Our target was the UPF0102 protein H7Z11_17470 from Cyanophyceae, or possibly one domain of it. Its site was a helical face with exposed tryptophan and leucine side chains, bordered by a strand and by loops carrying charges of both signs.

The target sequence was: MPQTPKHSSKSKATNPEASNAGALGEALVAEWLRDRGWLVLQQRWHCRWGELDLVIGQPSPQNPTQPIALAFVEVKTRSRGNWDYDGALAITARKRSKLWKTAQLFLADHPAWAELPCQFDVALVCCRQTPKKAALLQNEATPLDAVQAKAAIAGYHLTLQDYIPAAFTLD

We began with this 80-residue minibinder: ENLFFYLFPGDFRIFRRLGRSGKRIAFRIYFFLQKDDNDDDDIEFLLELIYRARKNSDSSHSSITREFYDRLYDRLKELQ

Predicted complex (target, then binder):
């Protein structure tokens, strides 16, 4: 019996809607940070030992394209509700170890930034289901509005619930 | 048995000549290796870290820094 796998979307892959919400949550935070004057240096950087959701930099007054400080931002996208901040901010020793390893490899790949002060931030994004909208003519005023429009087409609304600078340390 | 001195035997002068990035990497490796339970994955991580640091330490880094990375890599390979 020839088996041409009808590529089942039910493999153990991440739920496509959950993955889409997470990716759009990261994009929302990235544009929110750009609006506040941060450089967004990297998005979704991966290595064997883990991943960095966003890498941002405080721009140099002398050269605004160069950072003088870095932050690694963990973006947590959750369905609605009153967040348990202790639970939302809880970073296990295993997770901290993975973030340490991943950040060190990132810095090794970017020696121009390796001496900069670094911190670890958390962004909490609330995802609420909404009726899906047909694609609209793209008259979005800002890139942030464009991210929200994509979310509305996919059937949800994203809210940056909180941004917590220096939310944890890796020691 | 202090693994730091195994990795840096008699090399106090080399350590002092490292830039801040090199010193940070050396201290991070030292603290990482002080954990009670390093496995083969931990050693492979350290080898990858040194490899990337070495690969990116071109003409903008001193030959002392590149030699430090090469020695460190070789000594860690001996632990596998």

Every structure here was predicted and every binding outcome inferred from those predictions, with nothing measured.

The binder's fourth helix lay across target Trp49, Trp100 and Leu105, with salt bridges to target Arg48, Lys101 and Asp109. Its third helix reached the target loop containing Ala114 and Glu115. Each variant was compared with the best design so far, which I'll call the working design.

We start with R20H, in the third helix, where binder Arg20 rested against target Glu115 and hydrogen-bonded to it through the backbone. Introduced into this binder, R20H was a roughly neutral change for predicted binding, and the starting design stayed. Histidine also touched and hydrogen-bonded to Glu115, so it probably did an equivalent job.

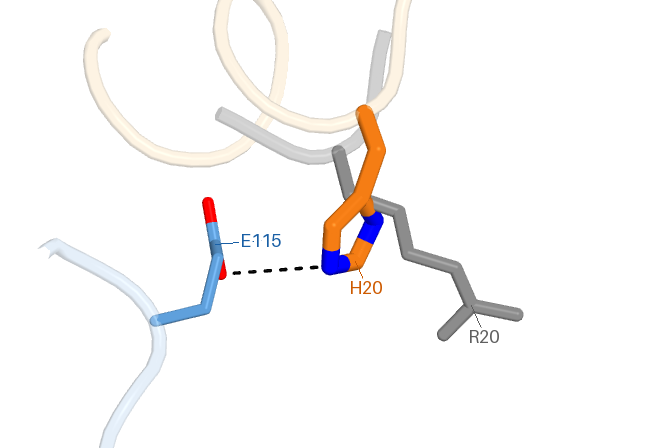
R20H beside target Glu115, with the old binder laid onto the new pose, the old side chain gray, the new one orange and the target blue. Throughout, dashed lines are the polar contacts of just the one model drawn; the discussion ignores those that don't recur across predictions.

Along the same helix, R28V replaced a binder arginine that leaned on target Trp100. Our calculations indicated that R28V favored complex formation, and this became the working design. Valine touched both Trp100 and Gln104 of the target, while binder Arg24 gained contact with target Leu107. A compact nonpolar group may have suited the tryptophan ring better than a long, charged one.

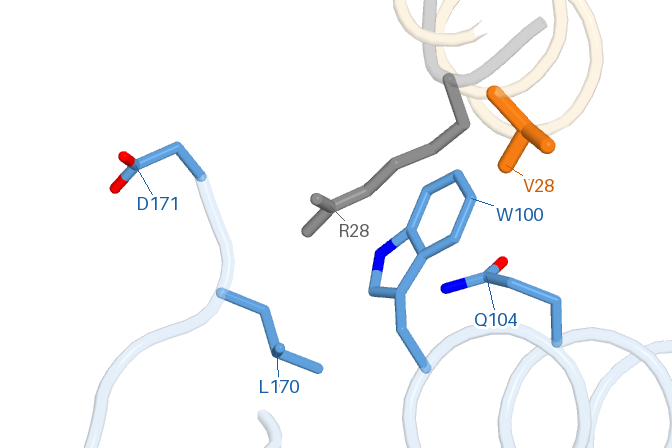
R28V with target Trp100, Gln104, Leu170 and Asp171.

F45R changed the middle of the fourth helix, where binder Phe45 sat among target Trp49, Lys101 and Leu105. With F45R, the modeled complex seemed far more loosely bound, and phenylalanine stayed. The variant could not be placed reliably on the target. Presumably, arginine gave up the ring's hydrophobic packing and brought a positive charge close to the lysine.

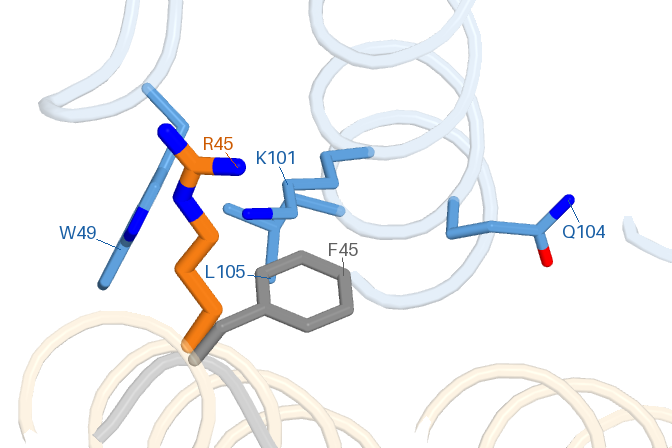
F45R laid onto the earlier design's pose, with target Trp49, Lys101, Gln104 and Leu105.

E44Q and L49T came together. Binder Glu44 had formed a salt bridge with target Arg48, and binder Leu49 had nestled against target Gln104 and Leu105. The pair rendered the binder less sticky toward the target in the prediction, and was dropped. Both new side chains only grazed the surface. Either the lost charge or the reduced hydrophobic bulk could have been responsible.

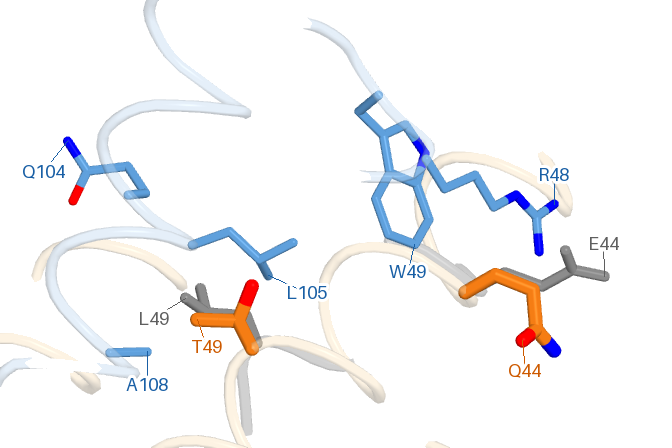
L49T and E44Q with target Arg48, Trp49, Gln104, Leu105 and Ala108.

Another variant combined E44I, at that same salt bridge, with E48Y, where binder Glu48 lay against target Trp49 and Leu105. When these swaps were modeled, the complex was greatly destabilized, and neither was kept. Tyrosine retained the old neighbors, but isoleucine hardly reached target Arg48, and binder Arg52 lost its packing against target Leu105 and Asp109. The missing salt bridge likely contributed, though the bulky tyrosine may have too.

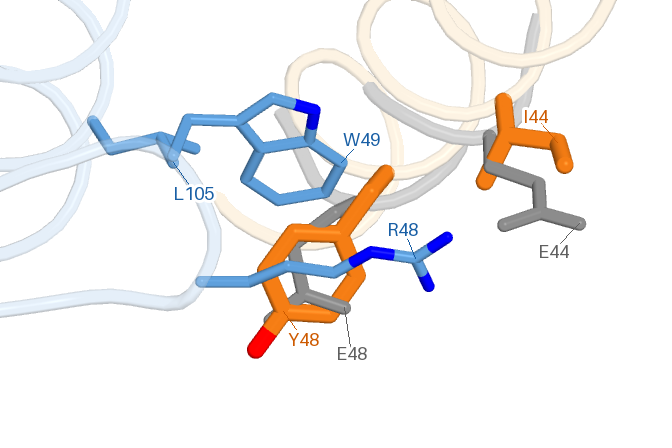
E48Y and E44I with target Arg48, Trp49 and Leu105.

R52Y replaced binder Arg52 itself, which touched target Leu105 and paired its charge with target Asp109. Introduced alone, it was a major setback for predicted binding, so arginine remained. Tyrosine instead met target Ala108 and hydrogen-bonded to target Thr4, while binder Asp41 lost its hydrogen bond to target Trp49. The new contacts apparently could not replace arginine's combination of reach and positive charge.

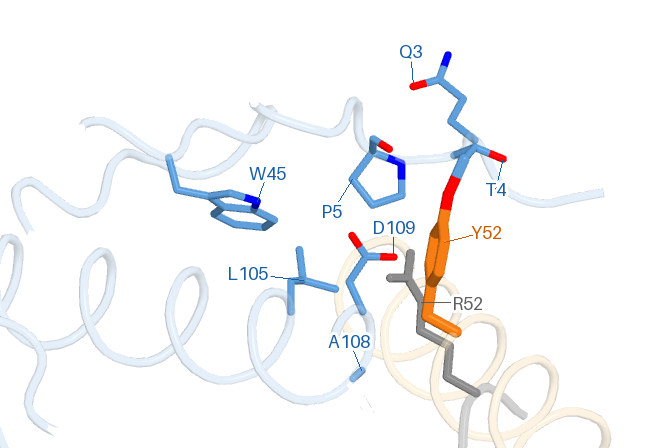
R52Y with target residues including Thr4, Leu105, Ala108 and Asp109.

Back on the third helix came S21M and F32Q. Binder Ser21 had hydrogen-bonded to target Glu115, and binder Phe32 had rested on target Trp100 and Lys101. Our calculations indicated that the pair favored complex formation, and both entered the working design. Methionine settled against target Ala108 and Ala114, glutamine made little contact, and binder Phe45 gained packing with target Trp100 and Gln104. Covering the small nonpolar alanines plausibly helped, although neither swap was tested alone.

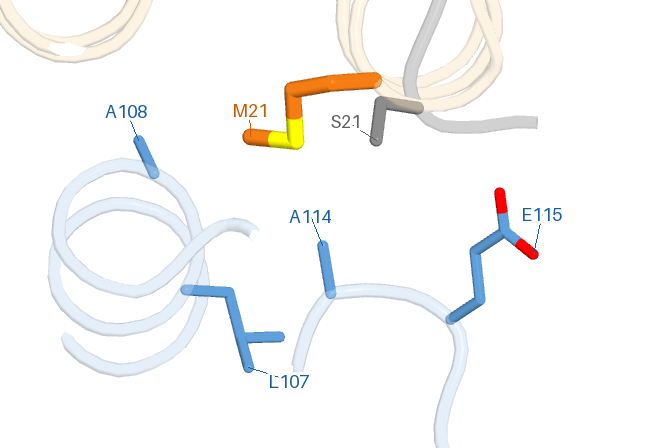
S21M with target Leu107, Ala108, Ala114 and Glu115.

E44P and L49Q revisited the binder's salt bridge to target Arg48 and its leucine against target Gln104 and Leu105. With these swaps, the predicted complex seemed much more loosely bound, and both were discarded. Proline scarcely touched the target, glutamine kept only Leu105, and binder Asp41 lost its bond to target Trp49. Proline removed a charge and may have strained the helix, while glutamine was probably a poorer partner for leucine.

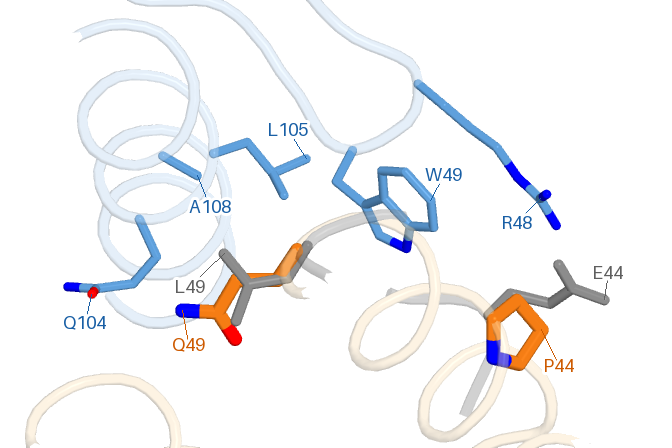
L49Q and E44P with target Arg48, Trp49, Gln104, Leu105 and Ala108.

N56L lay farther along the fourth helix, where binder Asn56 touched target Pro111 and hydrogen-bonded to the backbone of target Ala108. In the model, N56L rendered the binder far less sticky, and it was set aside. Leucine still touched the proline, but its side chain could not hydrogen-bond. Binder Arg24 and Val28 also lost contact with target Gln104, so the cost may have been spread across the interface.

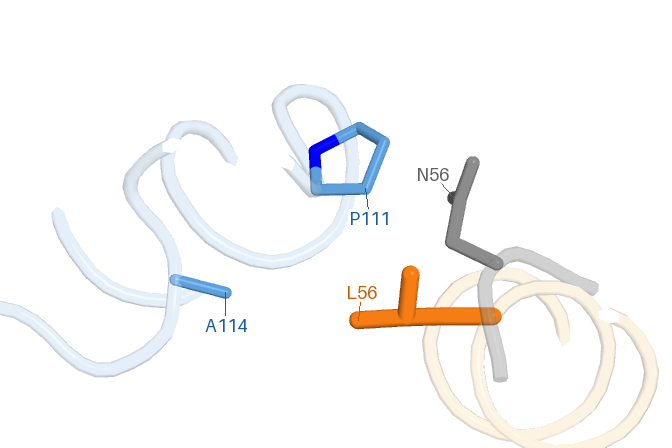
N56L with target Pro111 and Ala114, the old binder laid onto the new pose.

V28I and E44D altered the binder valine touching target Trp100 and Gln104, and the glutamate paired with target Arg48. When they were modeled, the complex was essentially unaffected, and the working design stood. Isoleucine kept valine's partners, and aspartate kept the salt bridge while also touching target Trp49. Both positions seemed to tolerate a small change in size when their chemistry was preserved.

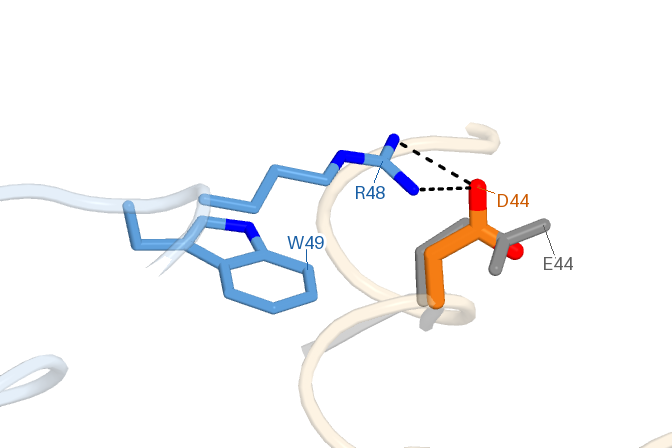
E44D with target Arg48 and Trp49.

Next came R24M with N56Q. Binder Arg24 had hydrogen-bonded to target Gln104 and the backbone of Ala114, and binder Asn56 to the backbone of target Ala108. Together, the swaps were a setback for predicted binding and were not retained. Methionine lay against target Trp100 and Gln104, while glutamine bonded to the backbone of target Asp109. Trading arginine's hydrogen bonds for packing may have hurt, but the longer amide could share the blame.

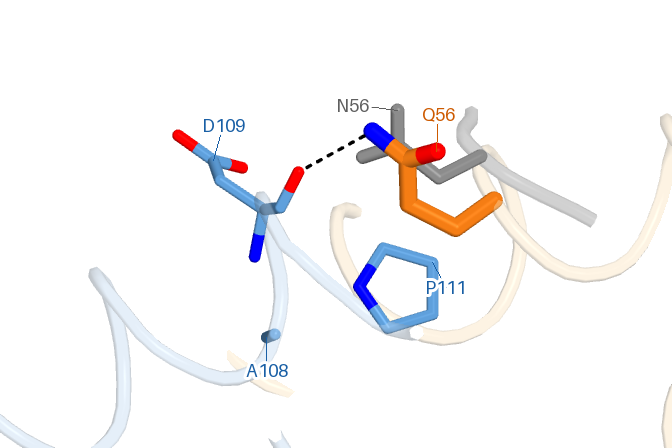
N56Q with target Ala108, Asp109 and Pro111.

E44D then returned alongside R20P. At this point binder Arg20 formed a salt bridge with target Glu115, as binder Glu44 did with target Arg48. Our calculations indicated that the combination favored complex formation, making it the working design. Proline rested against Glu115 and aspartate held Arg48, although binder Asn56 lost its bond to target Ala108. The contacts did not explain the gain. E44D had earlier appeared in a neutral pair, which hinted at a role for proline, perhaps through backbone stiffening, without establishing one.

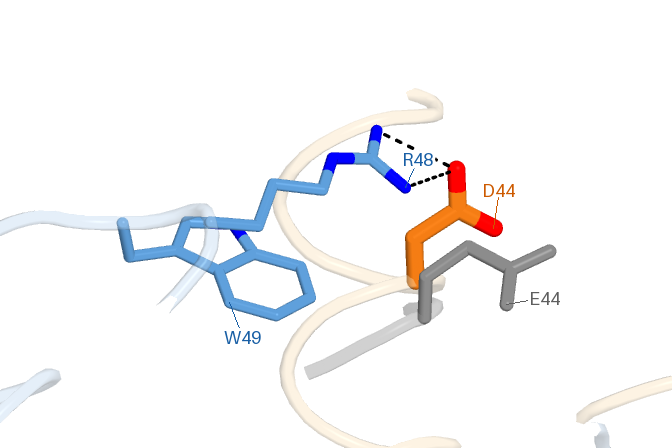
E44D, from the variant also carrying R20P, with target Arg48 and Trp49.

F15D changed binder Phe15, a second-helix residue with no lasting target contact. With F15D, the modeled complex seemed about as tightly bound, and the swap was not adopted. Aspartate also stayed clear of the target, probably explaining why such different chemistry mattered so little.

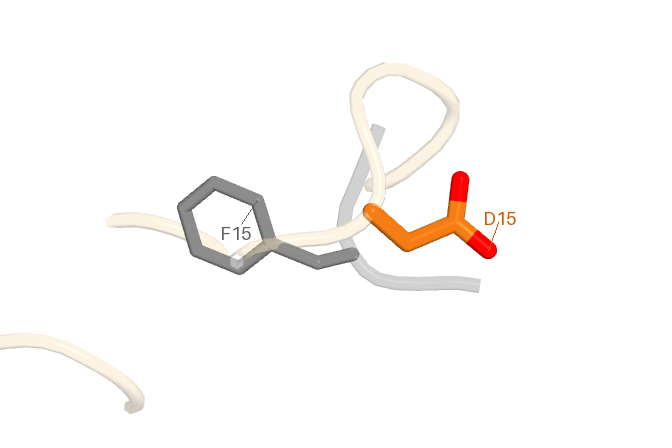
F15D, with no target residue near enough to draw.

D58P and T65N replaced binder Asp58 in a loop and Thr65 in the fifth helix, neither consistently touching the target. They left the binder no more or less sticky in the prediction, and the working design was unchanged. The new residues likewise found no steady partner, apparently lying outside the interface.

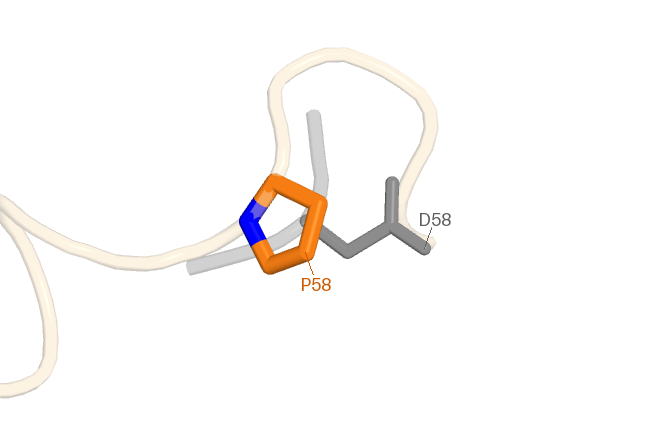
D58P, with no target residue within drawing range.

S60E put a negative charge at binder Ser60, a loop residue without a regular target partner. When it was modeled, the complex was largely unaffected, and serine stayed. Glutamate made no persistent contact either, so its charge presumably faced water.

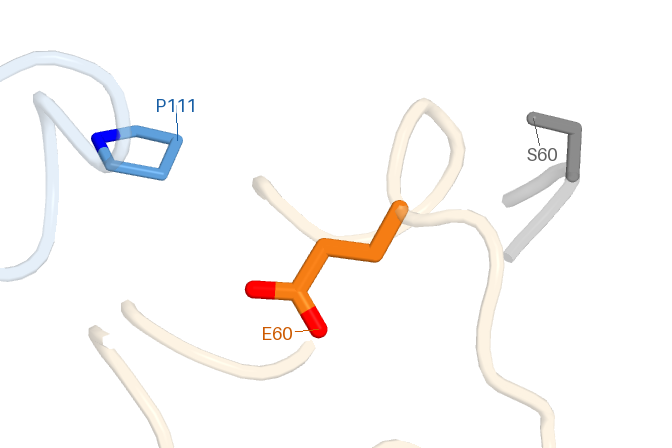
S60E with target Pro111, the old binder laid onto the new pose.

P9D, in another binder loop, was paired with T65N, and neither original residue steadily engaged the target. Introduced into this binder, they were a neutral change for predicted binding and were not carried forward. Their replacements were similarly unengaged, likely leaving the binding surface as it was.

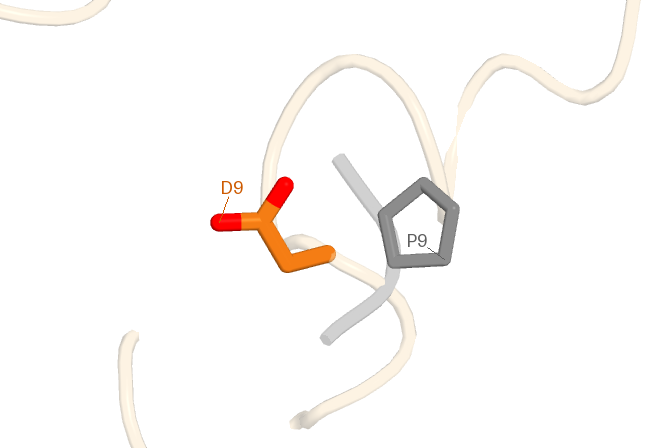
P9D, with no target residue close enough to show.

P20H and N56D changed binder Pro20, against target Glu115, and binder Asn56, now against target Asp109 and Pro111. Our calculations indicated that the pair disfavored complex formation, and it was dropped. Histidine hydrogen-bonded to Glu115, while the new aspartate sat near the negative Asp109. Repulsion between those acids was a plausible cause, though losing proline may also have counted.

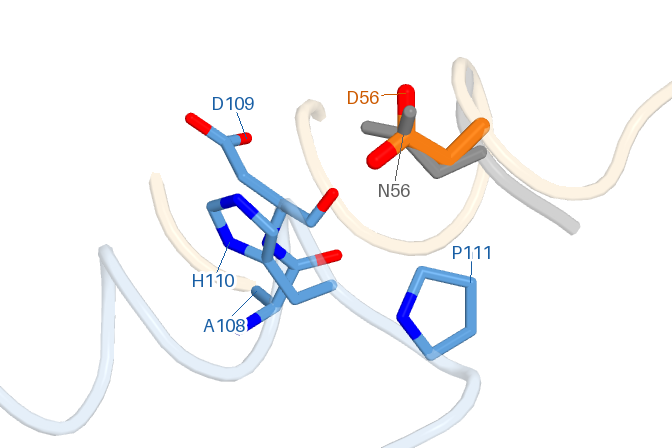
N56D with target Ala108, Asp109, His110 and Pro111.

R24L and R52M replaced two binder arginines. Arg24 had touched target Leu107 and hydrogen-bonded to Gln104 and Ala114, while Arg52 had lain across target Trp45, Leu105 and Ala108 and paired with Asp109. With these swaps, the modeled complex seemed far more loosely bound, and both arginines stayed. The binder shifted, with leucine touching target Gln104 and methionine touching target Leu105 and Ala108. Packing alone apparently could not replace the polar links that helped position the helices, though each swap's share was unresolved.

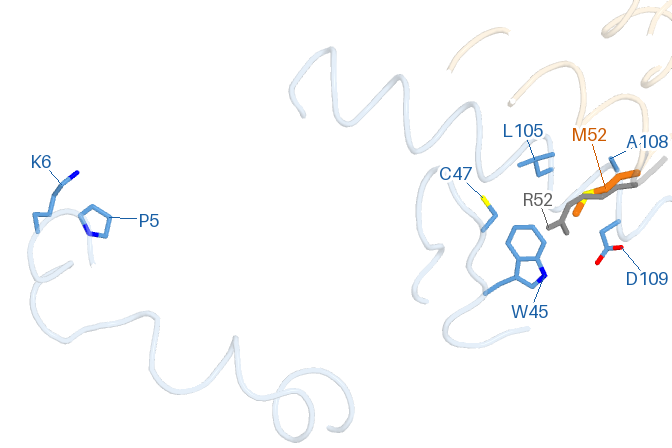
R52M with target residues including Trp45, Leu105, Ala108 and Asp109.

The best design overall therefore carried R20P, S21M, R28V, F32Q and E44D. It was predicted to bind far better than the starting design, with a confidently modeled interface.

Its sequence was: ENLFFYLFPGDFRIFRRLGPMGKRIAFVIYFQLQKDDNDDDDIDFLLELIYRARKNSDSSHSSITREFYDRLYDRLKELQ

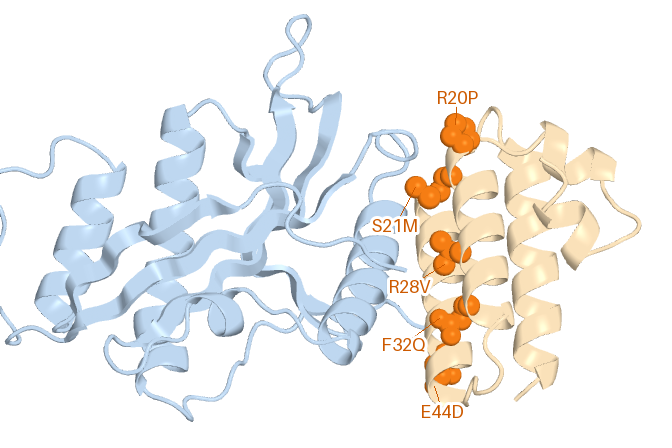
The whole final complex, with the target pale blue, the binder pale orange and side chains differing from the start as orange spheres.

So what did this target want from a binder? The predictions favored a hydrophobic center, with binder Phe45 among target Trp49, Trp100, Lys101 and Leu105, and binder Leu49 alongside. They favored valine or isoleucine at binder position 28 against target Trp100. Methionine at binder position 21, over the target's alanines, and proline at 20 belonged to the preferred design too, though each arrived with another swap.

Around that center, the predictions favored matched polar groups: either acid at binder position 44 for target Arg48, arginine at 52 for target Asp109, arginine at 24 for target Gln104 and the Ala114 backbone, and a small neutral amide at 56 beside target Pro111. Binder Asp41 and Asp42 also formed salt bridges, but were never varied. Swaps away from the interface made little computed difference. The things to avoid, judging partly from paired swaps, were charged or polar replacements in the hydrophobic center, nonpolar replacements for those polar partners, and an acid next to target Asp109.